Biochemist: The target is a bacterial DUF3303 domain-containing protein: MKFMLSWRLHQEKRQAALKGFSEMTAADDAADMGDNIRLIGRWHDVAGGTGVAIFESDDAIAISKWALNWIPVLDAVVTPVLDDEETRALGKTRS

The starting design is a 63-residue minibinder: MNKYTNVARFYAYAFGLTEIAEDDEVVEEMAEYVEELREKYGSDENVGTLVMEFKELYKARNQ

Backbone model:
Amino acid sequence: MKFMLSWRLHQEKRQAALKGFSEMTAADDAADMGDNIRLIGRWHDVAGGTGVAIFESDDAIAISKWALNWIPVLDAVVTPVLDDEETRALGKTRS
Amino acid sequence: MNKYTNVARFYAYAFGLTEIAEDDEVVEEMAEYVEELREKYGSDENVGTLVMEFKELYKARNQ
Repeated sequence: MKFMLSWRLHQEKRQAALKGFSEMTAADDAADMGDNIRLIGRWHDVAGGTGVAIFESDDAIAISKWALNWIPVLDAVVTPVLDDEETRALGKTRS
Repeated sequence: MNKYTNVARFYAYAFGLTEIAEDDEVVEEMAEYVEELREKYGSDENVGTLVMEFKELYKARNQ
């Protein structure tokens, strides 16, 4: 299943978080997320201190543990989402 | 270099542990701690939690 994590960094944490993120690679992201979360894509609103990450997981506990690592420095919302193909398939079943 | 080195540094910066994050030898120690515990207990061990635990052990050792 696919999810969107939307975050807002606490104001005082924005510059430190950007500095810490600057050296992260895809392999580092995978190490942080563990085996049960796969990052699909991530977009940063640097000026606003916010962003979204699209990821895949079947494990709500793993998602929650990963988000809990970060809540001391940001506010996060996790929302289930569908891609275009999944949404089209759902729409075809509703006639 | 350990696969958790950059992740651990990232958490240390984000949590305001700049003194630790900017000392490469301490970061490597911290990354080894994270690696050891995640290998022993699996991916259920949160990296951020382990970084904060390492901070307390480091403080106690360097009193």

What does the site look like?

Structural biologist: It is mostly helical, with nonpolar target residues such as F21, M24, W70 and V73 alongside polar D28, D32, K65 and N69. All structures and outcomes here are computed, not measured. Each variant mutates the best binder so far, the template, and is compared with it.

Biochemist: What happens with Y4->T + A14->E + F15->N?

Structural biologist: These first-helix residues rest on target A31, W70 and V73, respectively. The variant ranks far lower. It has no reliable pose, probably because polar side chains suit those nonpolar partners poorly.

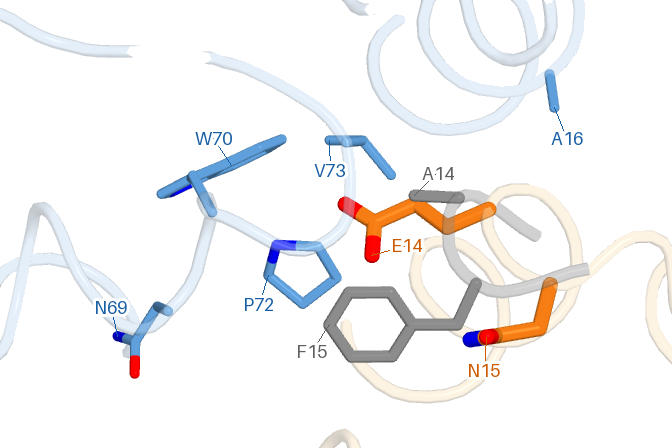
A14->E + F15->N near target W70 and V73, with old side chains gray, new ones orange and target residues blue. In every panel, a dashed line is a polar contact in that particular model; only those that persist from model to model count as bonds in the text.

Biochemist: And V7->Y + F10->E + A14->S?

Structural biologist: Binder V7 touches target M24, D28 and D32; F10 nestles among target A17, G20, F21, M24 and W70; A14 also meets W70. The combination is computed to be strongly unfavorable. Its placement is uncertain, and burying a carboxylate where the phenyl ring sat would likely be costly.

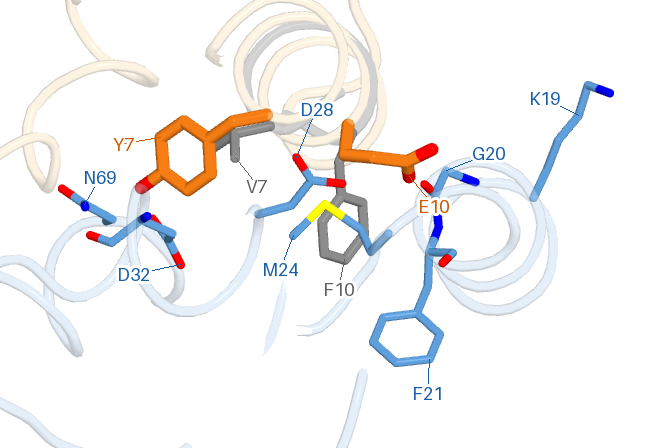
F10->E + V7->Y, overlaid on the template's pose, near target F21, M24 and D32.

Biochemist: How about A14->L + M52->E + K55->Y?

Structural biologist: Only A14 has a steady partner, target W70. This variant underperforms in silico, with no dependable pose. Leucine may be too long there, though the two fourth-helix mutations could also matter.

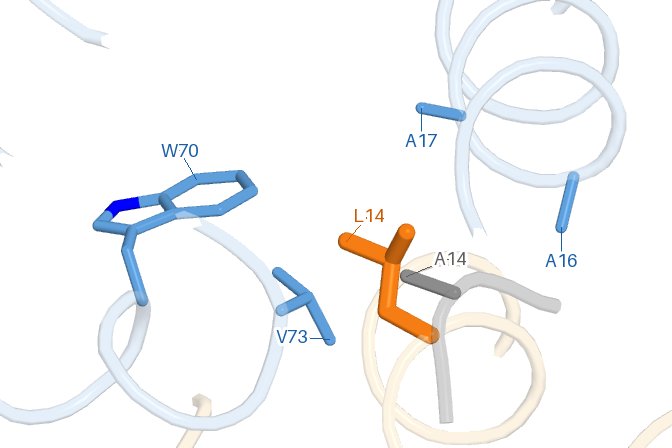
A14->L near target A17, W70 and V73.

Biochemist: What of Y4->M + F10->Y + Y11->R?

Structural biologist: Binder Y4 touches target A31, and F10 fills the nonpolar pocket. Binder Y11 hydrogen-bonds to target D32 and W70 and lies against N69. The variant ranks much lower, and its contacts cannot be assigned. The pocket may reject a hydroxyl, and flexible arginine may replace tyrosine's ring poorly.

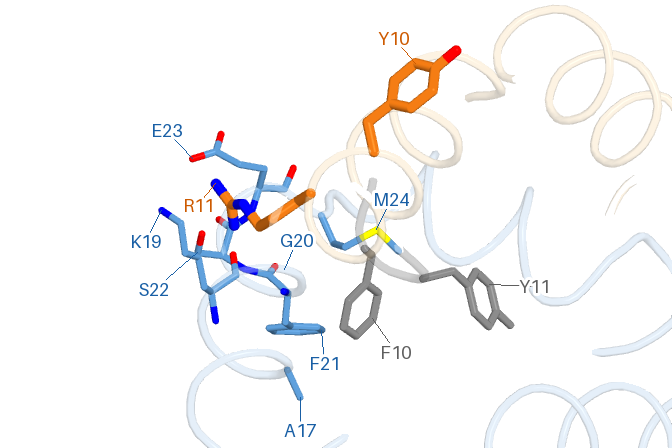
Y11->R + F10->Y, overlaid on the template's pose, near target G20, F21 and M24.

Biochemist: And Y13->H + F15->D + R38->N?

Structural biologist: Binder Y13 covers target K19 and G20, F15 meets target V73, and R38 hydrogen-bonds to target A31's backbone. This set underperforms badly in silico. No clear pose emerges; plausibly aspartate loses nonpolar packing and asparagine lacks arginine's reach.

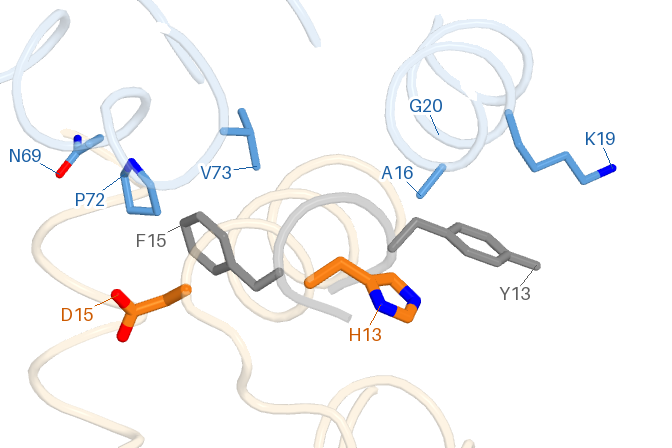
Y13->H + F15->D near target K19, G20 and V73.

Biochemist: What does V34->I + E35->D + K55->Y do?

Structural biologist: None of these steadily touches the target. The variant ranks lower and has no settled pose, which the contacts don't explain. K55->Y has now appeared in two setbacks, but never alone.

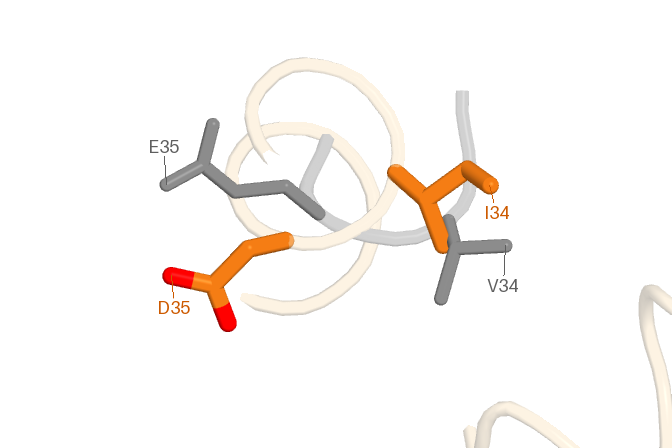
V34->I + E35->D, overlaid on the template's pose, with no target residue close enough to draw.

Biochemist: How does Y4->F + Y13->E + F15->E fare?

Structural biologist: The original rings lie on target A31, on K19 and G20, and on V73. Replacing them is computed to be highly unfavorable. The interface becomes uncertain, perhaps because two glutamates cannot supply the lost aromatic packing.

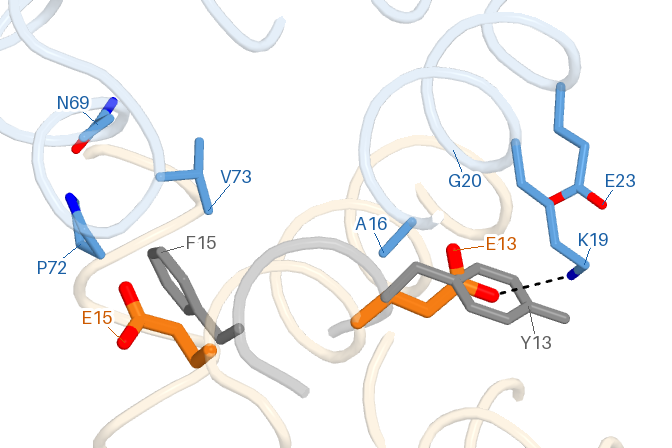
Y13->E + F15->E near target K19, E23 and V73.

Biochemist: And K3->R + F10->V + F15->M?

Structural biologist: Binder K3 grazes target D28 and A31, F10 occupies the pocket, and F15 touches target V73. The result ranks far lower, without a trustworthy pose. Valine and methionine are still nonpolar, so ring size and shape may matter too.

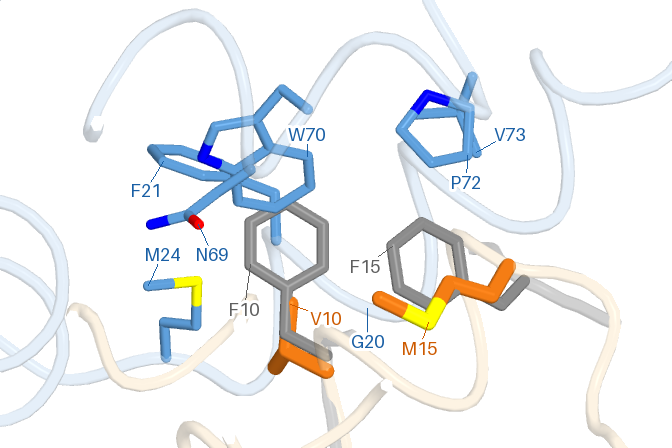
F10->V + F15->M near target F21, W70 and V73.

Biochemist: What about Y11->T + N46->T + G48->Y?

Structural biologist: Binder Y11 bonds to target D32 and W70, while N46 hydrogen-bonds to target N69 and G48 just brushes it. The variant greatly underperforms in silico. Its contacts are unresolved, but threonine probably cannot span tyrosine's distance, and a ring replacing glycine could crowd the interface.

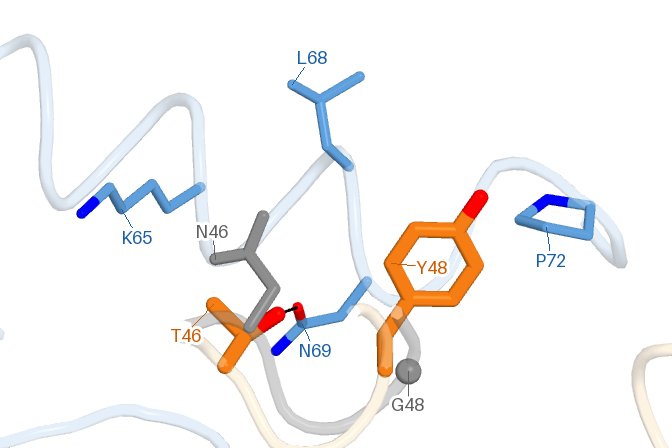
N46->T + G48->Y near target K65, N69 and P72.

Biochemist: And K3->N + F15->R + N46->Y?

Structural biologist: Binder K3 skims target D28 and A31, F15 leans on target V73, and N46 bonds to target N69. This ranks much lower, with no reliable placement. A charge against nonpolar V73 is one plausible cause.

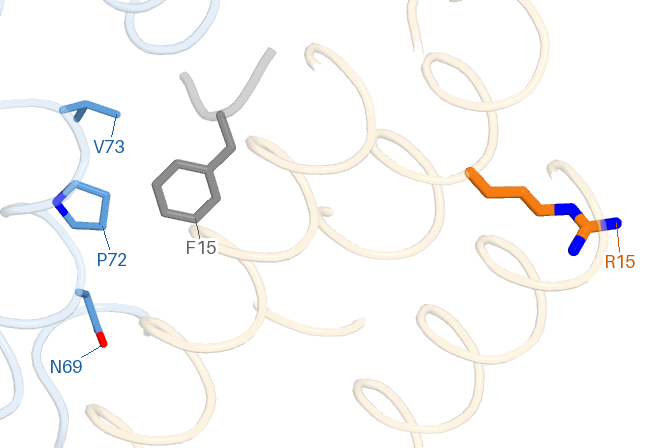
F15->R, overlaid on the template's pose, near target N69, P72 and V73.

Biochemist: What comes of Y4->I + V7->A + Y11->F?

Structural biologist: Binder Y4 meets target A31, V7 meets target M24, D28 and D32, and Y11 bonds to target D32 and W70. The set is computed to be very unfavorable. No firm pose remains; losing Y11's hydroxyl and shrinking the other two side chains could each contribute.

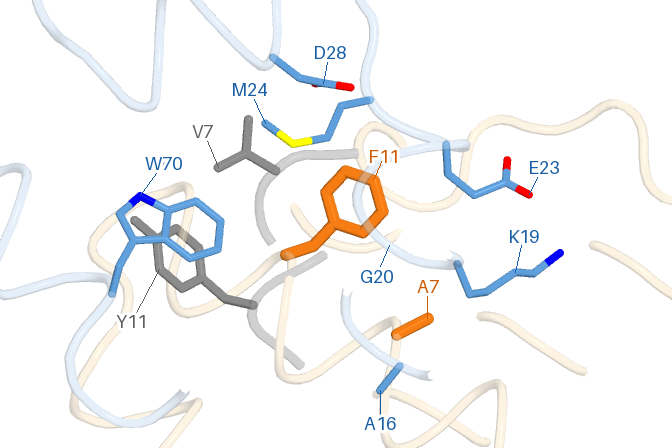
Y11->F + V7->A near target M24, D28 and W70.

Biochemist: How about L17->F + D44->E + N46->Y?

Structural biologist: Among these loop residues, L17 has no steady partner, D44 forms a salt bridge with target K65, and N46 bonds to target N69. The variant ranks far higher and becomes the template.

Binder Y46 lies against target K65, W66 and N69 and hydrogen-bonds to A62's backbone. Binder E44 only grazes K65, and F17 still lacks a partner. Elsewhere, binder A14 gains target A17 and G48 gains a backbone hydrogen bond with target N69, while binder N6 loses its bond to target E23 and V7 loses target D28. Tyrosine's broader contact may explain the gain, though it is not isolated. Its presence here suggests that its companions caused the earlier N46->Y setback.

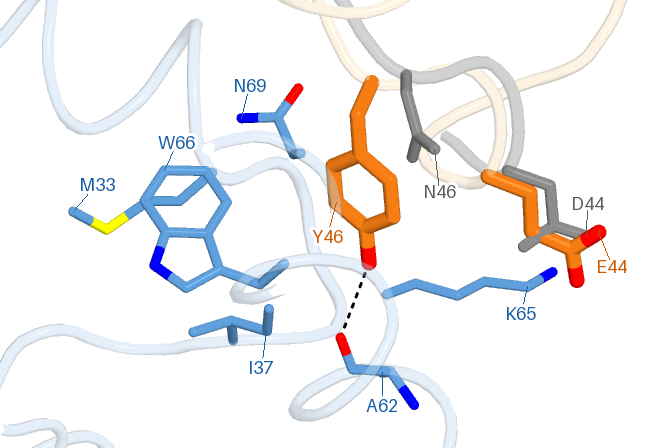
N46->Y + D44->E near target A62, K65, W66 and N69.

Biochemist: And V7->M + Y11->L + T49->S?

Structural biologist: In this template, V7 touches target M24 and D32, Y11 bonds to target D32 and N69, and T49 has a backbone hydrogen bond with N69. The variant underperforms severely in silico. Its pose is undetermined; leucine's inability to make tyrosine's hydrogen bonds may contribute.

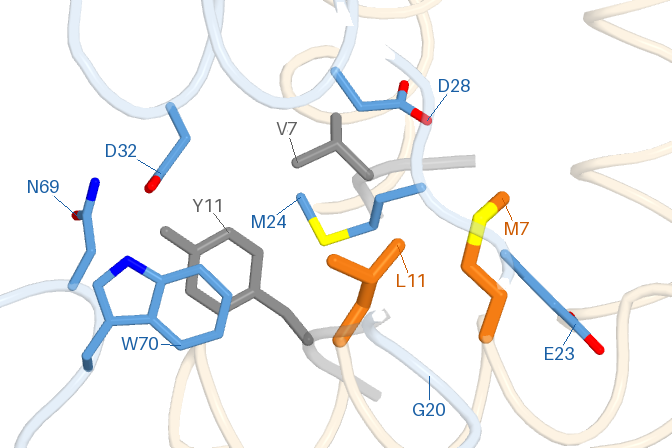
Y11->L + V7->M near target M24, D32 and N69.

Biochemist: What of K3->M + V7->N + R38->F?

Structural biologist: Binder K3 rests on target A31, V7 on target M24 and D32, and R38 bonds to the target backbone at A31 and D32. This ranks far lower, with no convincing pose. Phenylalanine cannot donate arginine's hydrogen bonds, and asparagine probably suits M24 poorly.

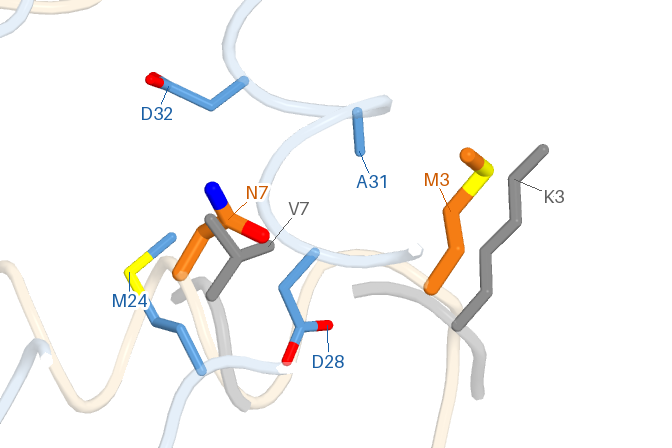
V7->N + K3->M near target M24, A31 and D32.

Biochemist: And Y13->R + A14->V + Y46->Q?

Structural biologist: Binder Y13 covers target K19 and G20, A14 touches target A17, and Y46 engages target A62, K65, W66 and N69. The variant outperforms the template in silico and replaces it.

Binder R13 forms a salt bridge with target E23, despite lying against the likewise positive K19. Binder V14 contacts target A16, A17 and V73, with a backbone hydrogen bond to target K13. Binder Q46 touches target K65 and hydrogen-bonds to N69, while binder Y11 loses its N69 bond. The new charge pair and fuller packing may outweigh the lost rings, but no single mutation can take credit.

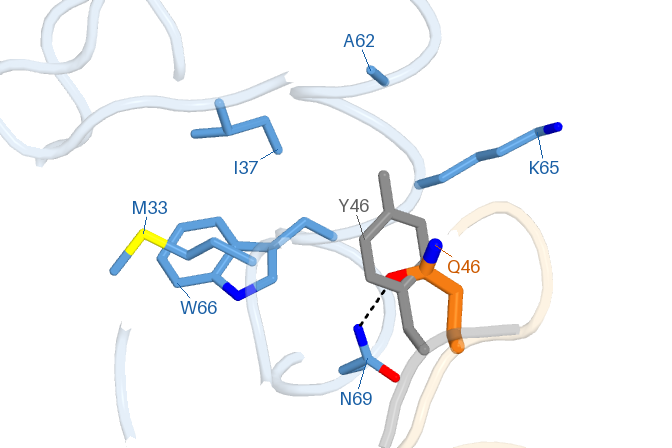
Y46->Q near target K65, W66 and N69.

Biochemist: How does V7->S + Y11->Q + R38->L fare?

Structural biologist: All three residues engage target D32, and respectively target M24, W70 and A31. The change is computed to be strongly unfavorable. New contacts are unclear, but it likely dismantles both packing and hydrogen bonding around D32.

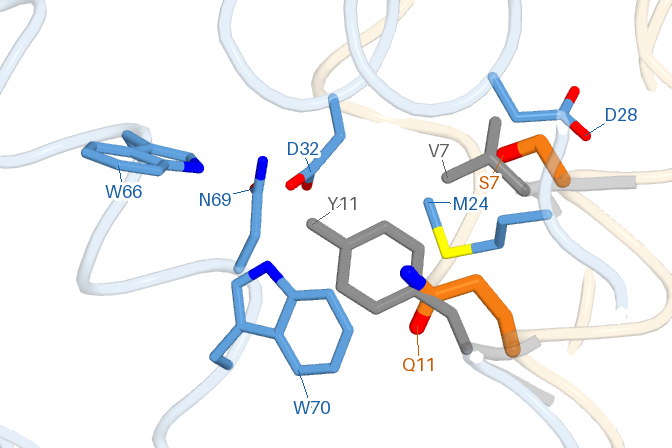
Y11->Q + V7->S near target M24, D32 and W70.

Biochemist: What about Y4->W + V7->R + F10->I?

Structural biologist: Binder Y4 sits on target A31, V7 on target M24 and D32, and F10 in the pocket. The variant ranks much lower and cannot be placed reliably. Arginine may overfill valine's space, while isoleucine may underfill the pocket.

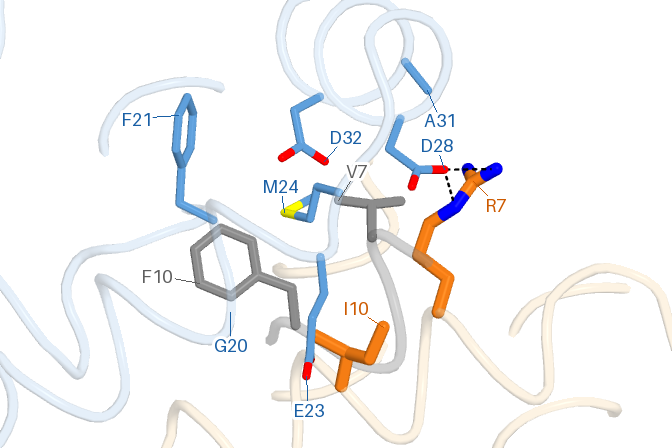
F10->I + V7->R near target F21, M24 and D32.

Biochemist: And F10->D + E44->W + Q46->D?

Structural biologist: Binder F10 fills the pocket, E44 now forms a salt bridge with target K65, and Q46 bonds to target N69. This underperforms by a wide margin in silico, leaving the pose in doubt. A charge in the pocket and the lost salt bridge are likely liabilities.

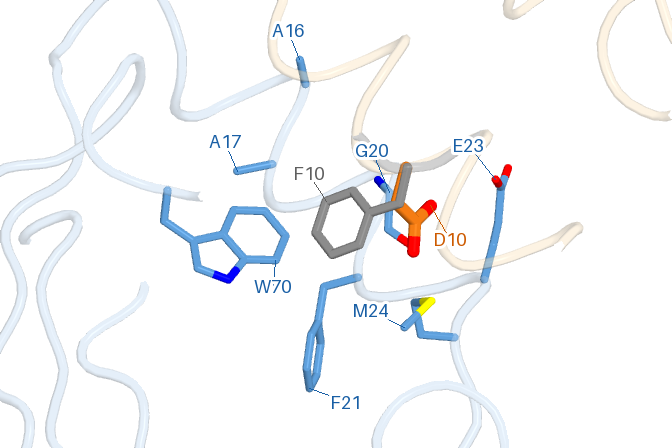
F10->D, overlaid on the template's pose, near target F21, M24 and W70.

Biochemist: Which design comes out best overall?

Structural biologist: The one carrying Y13->R + A14->V + L17->F + D44->E + N46->Q, which ranks far higher than the start and has a confidently predicted interface: MNKYTNVARFYARVFGFTEIAEDDEVVEEMAEYVEELREKYGSEEQVGTLVMEFKELYKARNQ

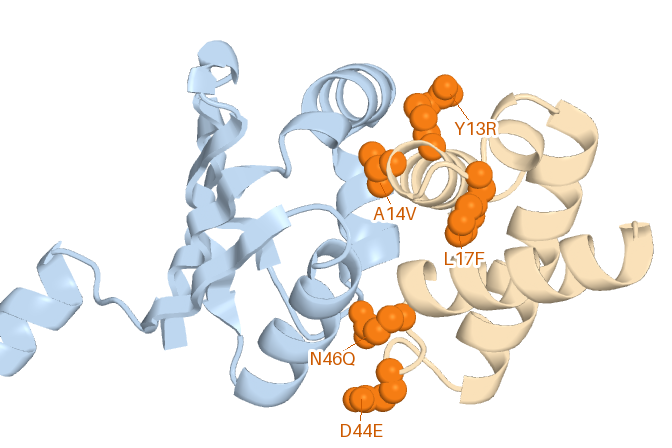
The final complex, with the target pale blue, the binder pale orange and side chains that differ from the start as orange spheres.

Biochemist: So what does this target want from a binder?

Structural biologist: The predictions favor a first helix with phenylalanine at 10 against target F21, M24 and W70, tyrosine at 11 bonding to target D32 and W70, and phenylalanine at 15 against target P72 and V73. Compact nonpolar valines suit binder positions 7 and 14. Around that core, they favor polar partners: arginine at 13 for target E23, arginine at 38 for the target backbone at A31 and D32, an acid at 44 for target K65, and glutamine or tyrosine at 46 beside target N69.

They disfavor variants that put charge at binder position 10 or 15, shrink the ring at 10, or replace V7, Y11 or R38. Because the mutations come in groups, each of these preferences remains an inference.